Student: The target is a hemerythrin family protein from a Gammaproteobacteria bacterium: MGDNSDTGDTTLISWDETDNLNVGEMDSQHQRLFALVNNLHQAMASPHGIDAVSRALEELVDFTRIHFATEEALMTRYAYPDYAKHREEHQVLLQDVGQLLQRFHDGDVLISFAIELDLEAWALRHIEVSDKPLATFLNTKGVF

The starting nanobody is: EVQLVESGGGLVQAGGSLRLSCVASGIDISGSILAWYRQPPGNERDWVATIFRRATDYADSVKGRFTVSRDNAKNTLYLQMNSLEPEDTATYYCWDWDEQIWGQGTLVTVSS

Structure prediction before any mutation:
């Protein structure tokens, strides 16, 4: 059965094979993360109401927590040398989406395309800058 | 003192099912990132599943067969294991990410 969230005409981030880092669990979670960002984008672009946006944003935040915990567990288990720097970026990224959620709950309901573009950069920069070196390191430890 | 105590392990035939429990004390798990890991005999501890609020994720080797859940009122994390295979034989541990603590483990043996 196809995943309709990946085929929407309002897709903000398209996942393809160049996004693979060759660590199965990270690649799987990155695909889910892209889908959740796209779901939030779609909810904000449609007249479905505040509840749909709130659910999409909370889902994104919750899965981001799981994703970062997965990476931090891998980094700890294999003694990743850049653990502290990578964890610091996780904390910053969690603060970014947490502030977005807080502003939404405080009545700042006008989340614009500029904020959505920031969400695209938010996701892609972390993968390119921080996750790619981690995945390369994990491959040297036999983790795929 | 914060503690995690696993239970529900045992001997089961291939194709069978078990449900593991992890009871927490000294903390309220409702806001915790919780995970199951397993350590096969003679091997390192492998990640199995993670849950935070309603979000879950699973290792590919158990996806579709295992379900992680929790009951906040009982302060308990669960792992429902279905369609068990001999390679699922391991000591299963629960882990709280925020507290960085492990339970004592519960042994699951799947016979062919």
């Amino acid at each position: 059965m196809g995943d309709n969230s990946d085929t929407g005409d309002t897709t903000l981030i398209s996942w393809d094979e160049t996004d693979n880092l060759n660590v199965g669990e990270m690649d799987s979670q990155h695909q889910r993360l892209f889908a959740l960002v796209n779901n939030l984008h779609q909810a904000m672009a449609s007249p479905h109401g505040i509840d749909a946006v709130s659910r999409a944003l909370e889902e994104l935040v919750d899965f981001t927590r799981i994703h970062f915990a997965t990476e931090e567990a891998l980094m700890t288990r294999y003694a990743y040398p850049d653990y502290a720097k990578h964890r610091e970026e996780h904390q910053v990224l969690l603060q970014d989406v947490g502030q977005l959620l807080q502003r939404f709950h405080d009545g700042d309901v006008l989340i614009s395309f500029a904020i959505e573009l920031d969400l695209e950069a938010w996701a892609l920069r972390h993968i390119e800058v921080s996750d790619k070196p981690l995945a390369t390191f994990l491959n040297t430890k036999g983790v795929f | 003192e914060v503690q995690l105590v696993e239970s529900g392990g045992g001997l089961v035939q291939a194709g069978g099912s078990l449900r593991l429990s992890c009871v927490a004390s000294g903390i309220d798990i409702s806001g915790s990132i919780l995970a199951w890991y397993r350590q096969p005999p003679g091997n390192e501890r492998d990640w199995v599943a993670t849950i935070f609020r309603r979000a879950t994720d699973y290792a590919d080797s158990v996806k579709g067969r295992f379900t992680v859940s929790r009951d906040n009122a009982k302060n308990t994390l669960y792992l429902q294991m279905n369609s068990l295979e001999p390679e699922d034989t391991a000591t299963y541990y629960c882990w709280d990410w925020d507290e960085q603590i492990w339970g004592q483990g519960t042994l699951v043996t799947v016979s062919s």

Tutor: Every structure and outcome here is a computed prediction, not a measurement.

Student: Numbering sequentially along each chain, the first trial gives the binder histidine in place of Arg53, tyrosine in place of Asp57 and glutamate in place of Ala59. Arg53 forms a salt bridge with target Asp62, Asp57 meets target Gln29, Arg32 and Phe63, and Ala59 has no steady partner. Is this a stronger or weaker candidate?

Tutor: Far weaker, the prediction suggests. No reliable binding pose emerges. Losing two salt bridges could explain that, though no substitution is isolated.

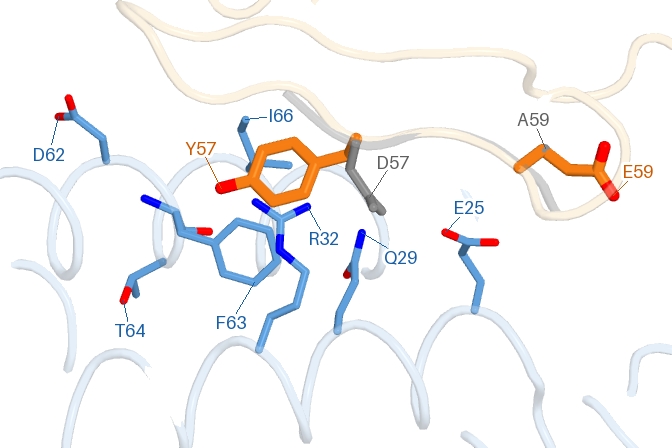
Tyrosine at 57 and glutamate at 59, overlaid on the earlier pose near target Gln29 and Arg32, with old side chains gray, new ones orange and target residues blue. Here and below, any dashes link polar atoms that lie close in one sampled model; the text follows the consensus of the predictions, so the two can differ.

Student: Binder Ile33 rests against target Arg65 and Ala69. Would valine in its place cost grip?

Tutor: No, the predicted grip tightens, making this the best design so far. Valine keeps both contacts. Binder Trp95 gains target Ala69 and Ala73, and Trp97 gains target Phe68, though Asp57 stops packing against target Gln29. The shorter side chain may let its neighbors settle closer.

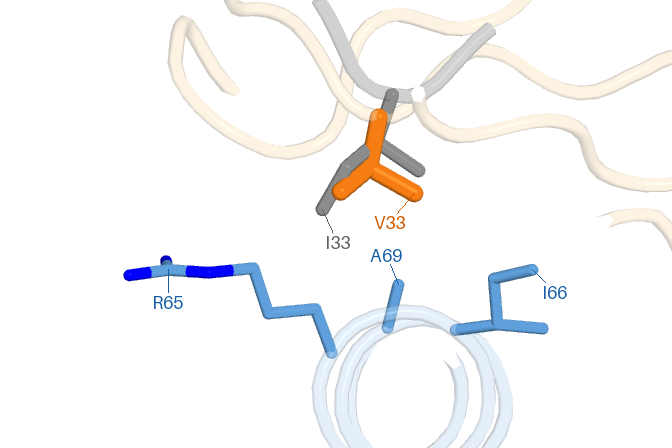
Valine in place of Ile33, beside target Arg65, Ile66 and Ala69.

Student: Binder Ala55 touches target Asp62. Does valine in its place improve the fit?

Tutor: Yes, predicted binding improves, and valine is kept. It also reaches target Phe63 and Ile66, probably burying more hydrophobic surface.

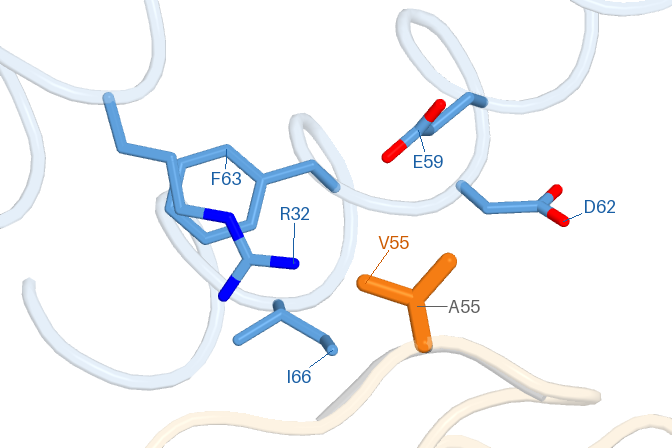
Valine in place of Ala55, beside target Asp62, Phe63 and Ile66.

Student: Next come tyrosine in place of Phe52, aspartate in place of Thr56 and asparagine in place of Asp57. Phe52 lies against target Asp62, Arg65 and Ile66, while Thr56's backbone and Asp57's charge hold target Arg32. Stronger or weaker?

Tutor: Weaker, as modelled. Positions 52 and 56 keep their contacts, but Asn57 trades the salt bridge for a hydrogen bond and loses target Gln29. That may be the cost, although three things change together.

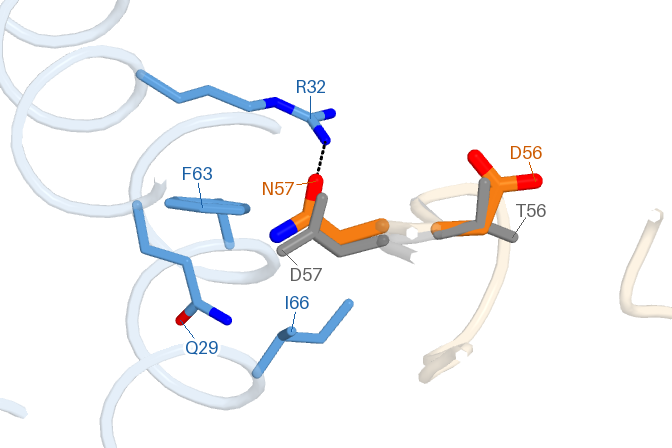
Asparagine at 57 and aspartate at 56, near target Gln29, Arg32 and Phe63.

Student: Would isoleucine in place of Thr50, which touches target Ile66, loosen the grip?

Tutor: No, the computed grip stays about the same, so threonine remains. Isoleucine touches the same residue. Binder Val33 gains contact with target Ile66 while Phe52 loses it, perhaps an even trade.

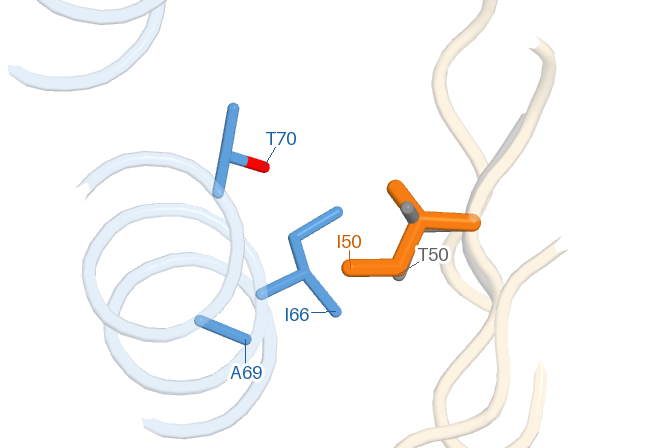
Isoleucine in place of Thr50, near target Ile66, Ala69 and Thr70.

Student: Take methionine in place of Thr50, lysine in place of Arg53 and serine in place of Asp57, whose partners include target Ile66, Asp62 and Arg32, respectively. Does complementarity improve?

Tutor: No, predicted binding worsens greatly. Methionine adds target Ala69 and Thr70, and lysine keeps the salt bridge, but serine only grazes Asp57's partners. Losing aspartate is a plausible cause, though not isolated here.

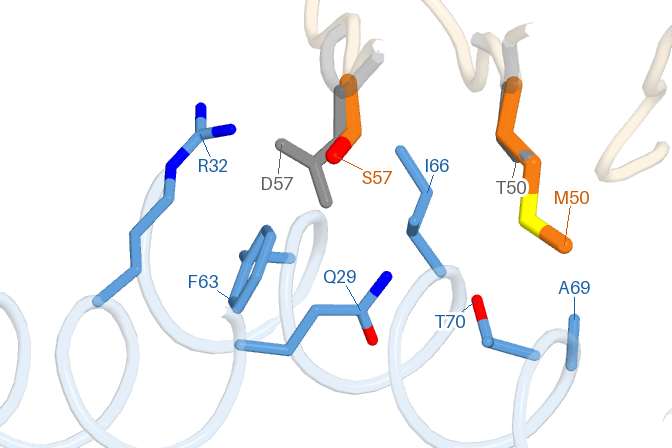
Serine at 57 and methionine at 50, near target Arg32, Ile66 and Thr70.

Student: Binder Val33 sits against target Arg65 and Ala69. Does alanine in its place make a stronger or weaker candidate?

Tutor: Much weaker in the prediction, with no dependable pose. A lone methyl group may be too small for a space that valine seems to fit better than isoleucine.

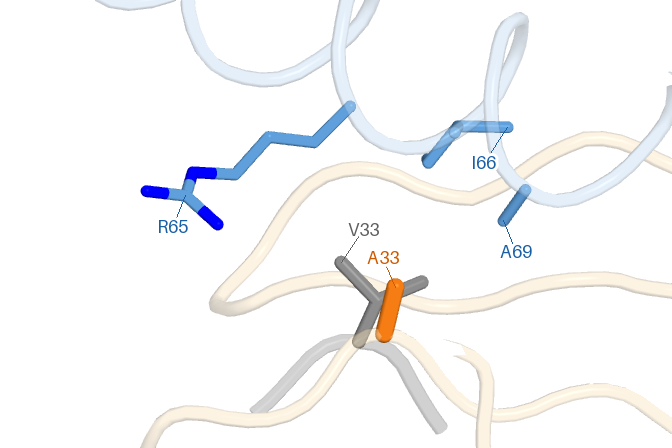
Alanine in place of Val33, near target Arg65, Ile66 and Ala69.

Student: Binder Val55 covers target Asp62, Phe63 and Ile66. Would glycine in its place lose grip?

Tutor: Yes, the modelled grip loosens sharply, and the binder's placement becomes uncertain. Glycine removes the packing side chain and may also make the loop floppier.

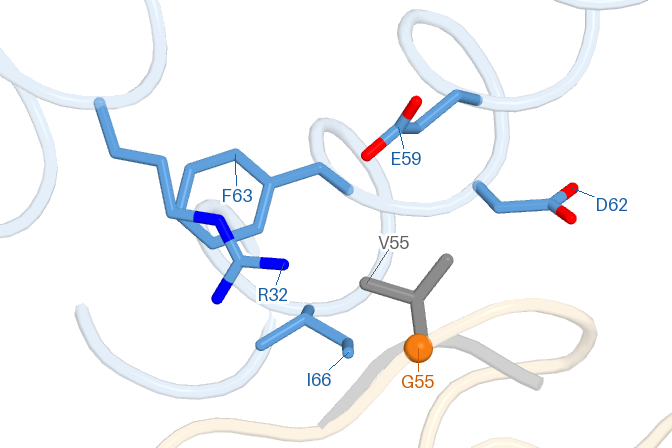
Glycine in place of Val55, overlaid on the earlier pose near target Phe63 and Ile66.

Student: What about lysine in place of Val33, lysine in place of Arg53 and threonine in place of Val55? The old residues line the target helix from Asp62 to Ala69. Is the fit better?

Tutor: No, predicted binding is far worse, without a trustworthy pose. Lys33 would bring positive charge near target Arg65, and Thr55 a hydroxyl to a hydrophobic patch, but their effects cannot be separated.

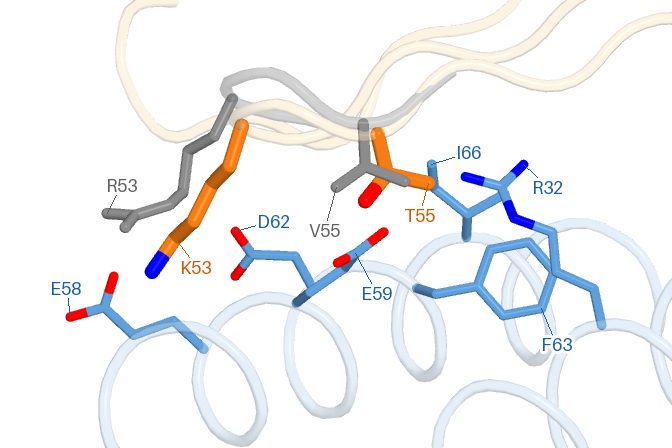
Threonine at 55 and lysine at 53, overlaid on the earlier pose near target Asp62 and Phe63.

Student: Binder Trp97 now lies against target Arg65, Phe68, Ala69 and Glu72, hydrogen-bonding to the last. Is valine in its place stronger or weaker?

Tutor: It is expected to be far weaker. Valine retains only target Ala69, and binder Trp95 loses target Ala69 and Ala73. The damage may come partly from unsettling that neighbor.

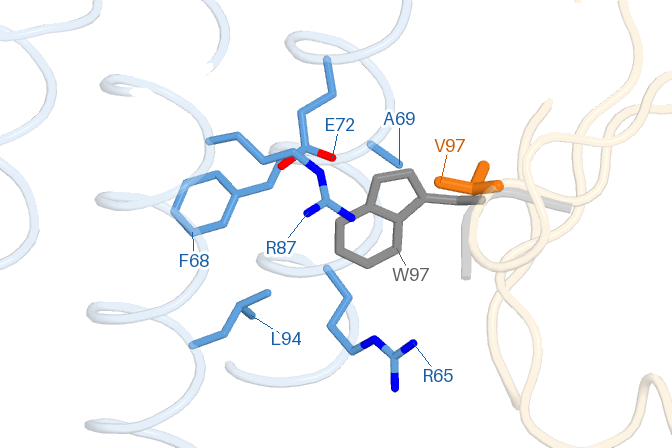
Valine in place of Trp97, near target Phe68, Ala69 and Glu72.

Student: Next are glutamate in place of Gly31, isoleucine in place of Thr50 and alanine in place of Trp97. Gly31 has no steady partner, Thr50 touches target Ile66, and Trp97 has the contacts just described. Would the binder lose grip?

Tutor: No, the predicted grip tightens, and all three enter the best design so far. Glu31 makes no lasting contact, Ile50 and now Val33 meet target Ile66, and Ala97 only brushes target Ala69. Binder Trp95 keeps its packing, which may distinguish this from valine at 97. Still, the contacts do not fully explain the gain, and no single substitution earns the credit.

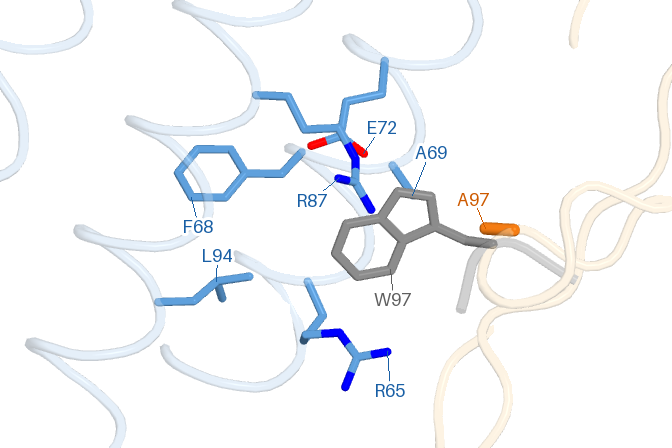
Alanine in place of Trp97, near target Phe68, Ala69 and Glu72.

Student: Binder Asp57 bonds to target Gln29 and Arg32 and leans on Phe63. Does asparagine in its place improve complementarity?

Tutor: No, computed binding worsens greatly. Only the Phe63 contact survives. Asparagine is nearly the same size, so the negative charge is probably what matters.

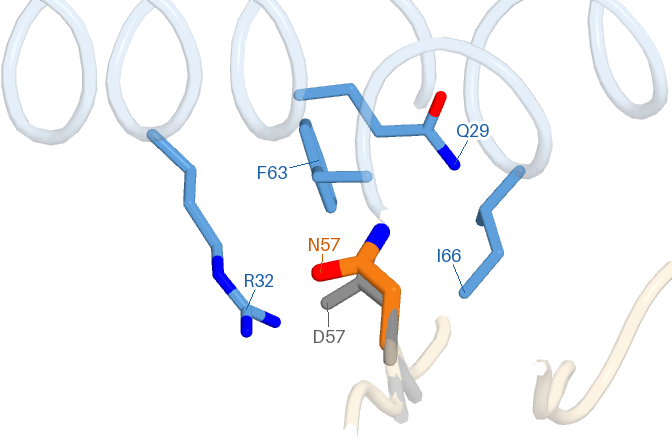
Asparagine in place of Asp57, near target Gln29, Arg32 and Phe63.

Student: And lysine in place of Asp57, facing those same partners: stronger or weaker?

Tutor: Far weaker by prediction, and no convincing pose appears. Lysine's positive charge probably repels target Arg32.

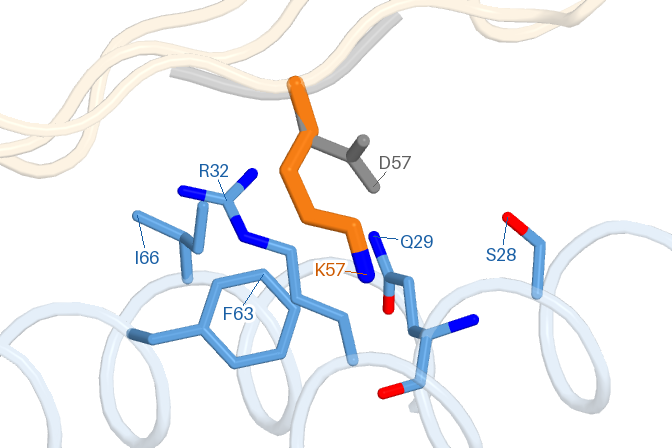
Lysine in place of Asp57, overlaid on the earlier pose near target Gln29 and Arg32.

Student: Binder Ile51 hardly reaches target Ile66. Would tyrosine in its place cost grip?

Tutor: Yes, the modelled grip loosens greatly. Tyrosine makes equally little contact, so the interface does not explain it. Perhaps the ring disturbs the binder's own packing beneath the loop.

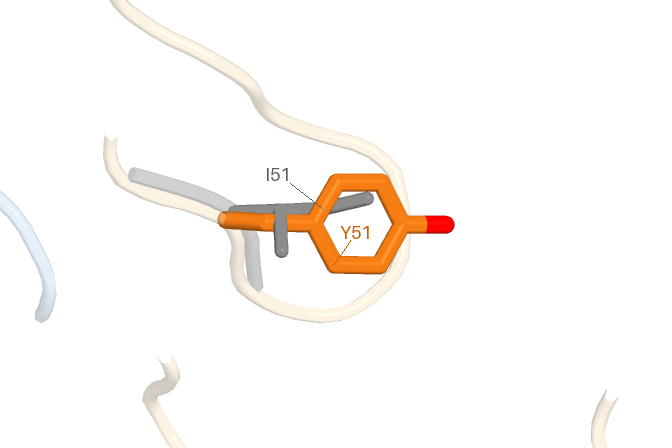
Tyrosine in place of Ile51, with no target residue close enough to draw.

Student: Binder Arg53 pairs with target Asp62. Does tyrosine in its place improve the match?

Tutor: No, predicted binding worsens. Tyrosine only skims that aspartate, and the missing salt bridge is the likely reason.

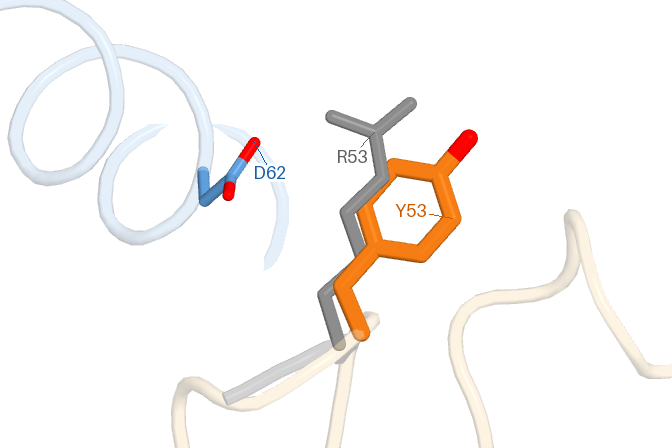
Tyrosine in place of Arg53, near target Asp62.

Student: Consider aspartate in place of Val33, glutamate in place of Ile50 and valine in place of Phe52. Together the old residues cover target Asp62, Arg65 and Ile66. Stronger or weaker?

Tutor: Much weaker, the prediction indicates, with no settled pose. Burying two charges near target Ile66 is probably costly, as may be losing the aromatic ring, but their shares are unknown.

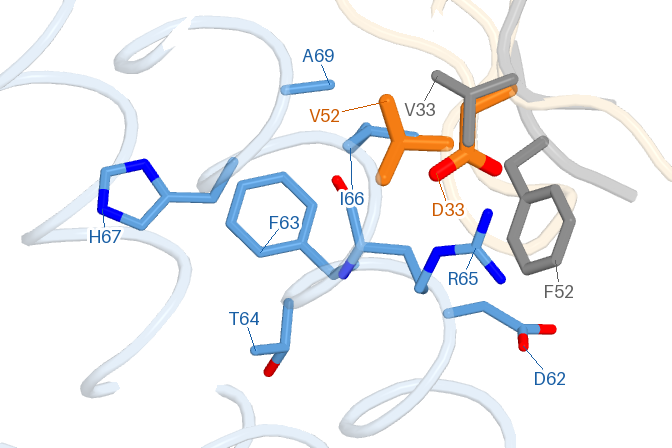
Aspartate at 33 and valine at 52, overlaid on the earlier pose near target Asp62, Arg65 and Ile66.

Student: Binder Val55 now touches target Glu59, Asp62, Phe63 and Ile66. Would leucine in its place lose grip?

Tutor: Yes, the expected grip loosens. Leucine keeps the other partners but misses Ile66. Valine branches closer to the backbone, which seems to suit this spot better than leucine's length or the small size of alanine and glycine.

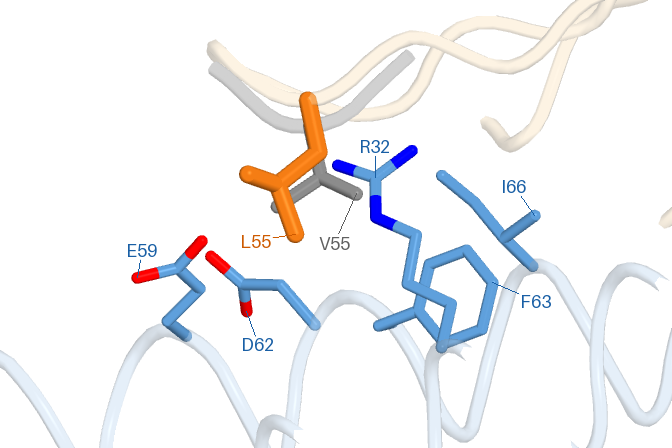
Leucine in place of Val55, near target Glu59, Asp62, Phe63 and Ile66.

Student: Which design is best overall?

Tutor: The one with glutamate in place of Gly31, valine in place of Ile33, isoleucine in place of Thr50, valine in place of Ala55 and alanine in place of Trp97. It has a confidently modelled interface and is predicted to bind far better than the starting design: EVQLVESGGGLVQAGGSLRLSCVASGIDISESVLAWYRQPPGNERDWVAIIFRRVTDYADSVKGRFTVSRDNAKNTLYLQMNSLEPEDTATYYCWDADEQIWGQGTLVTVSS

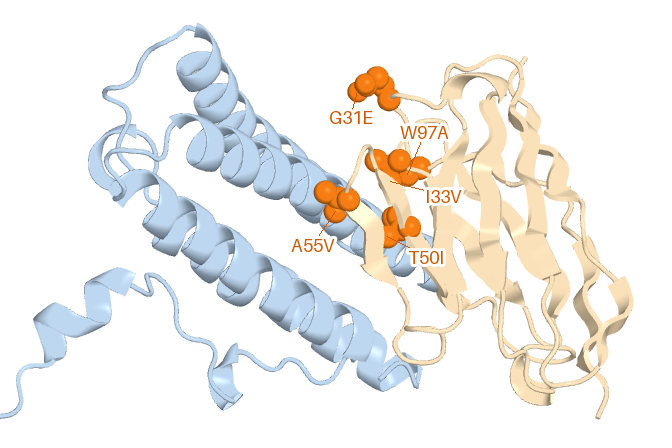
The final complex, with the target pale blue, the binder pale orange and side chains that differ from the start as orange spheres.

Student: What does this target want from a binder?

Tutor: The predictions favor closely fitted hydrophobic side chains along the target helix around Ile66. On the binder, that means valine at 33 and 55, accompanied by Ile50 and Phe52, with Trp95 against target Ala69 and Ala73. Position 97 can be small, at least as alanine alongside Glu31 and Ile50.

Around that patch, they favor complementary charges, above all binder Asp57 with target Arg32, then binder Arg53 with target Asp62. Binder Glu44 and Asp98 also pair with target Arg77 and Arg65, respectively, though no trial tests them.

They disfavor neutralizing or reversing the binder's charge at 57, shrinking or enlarging either valine, tyrosine at 51 or 53, and valine alone at 97. Charges at 33 and 50 also look unfavorable, although that evidence comes only from combined substitutions.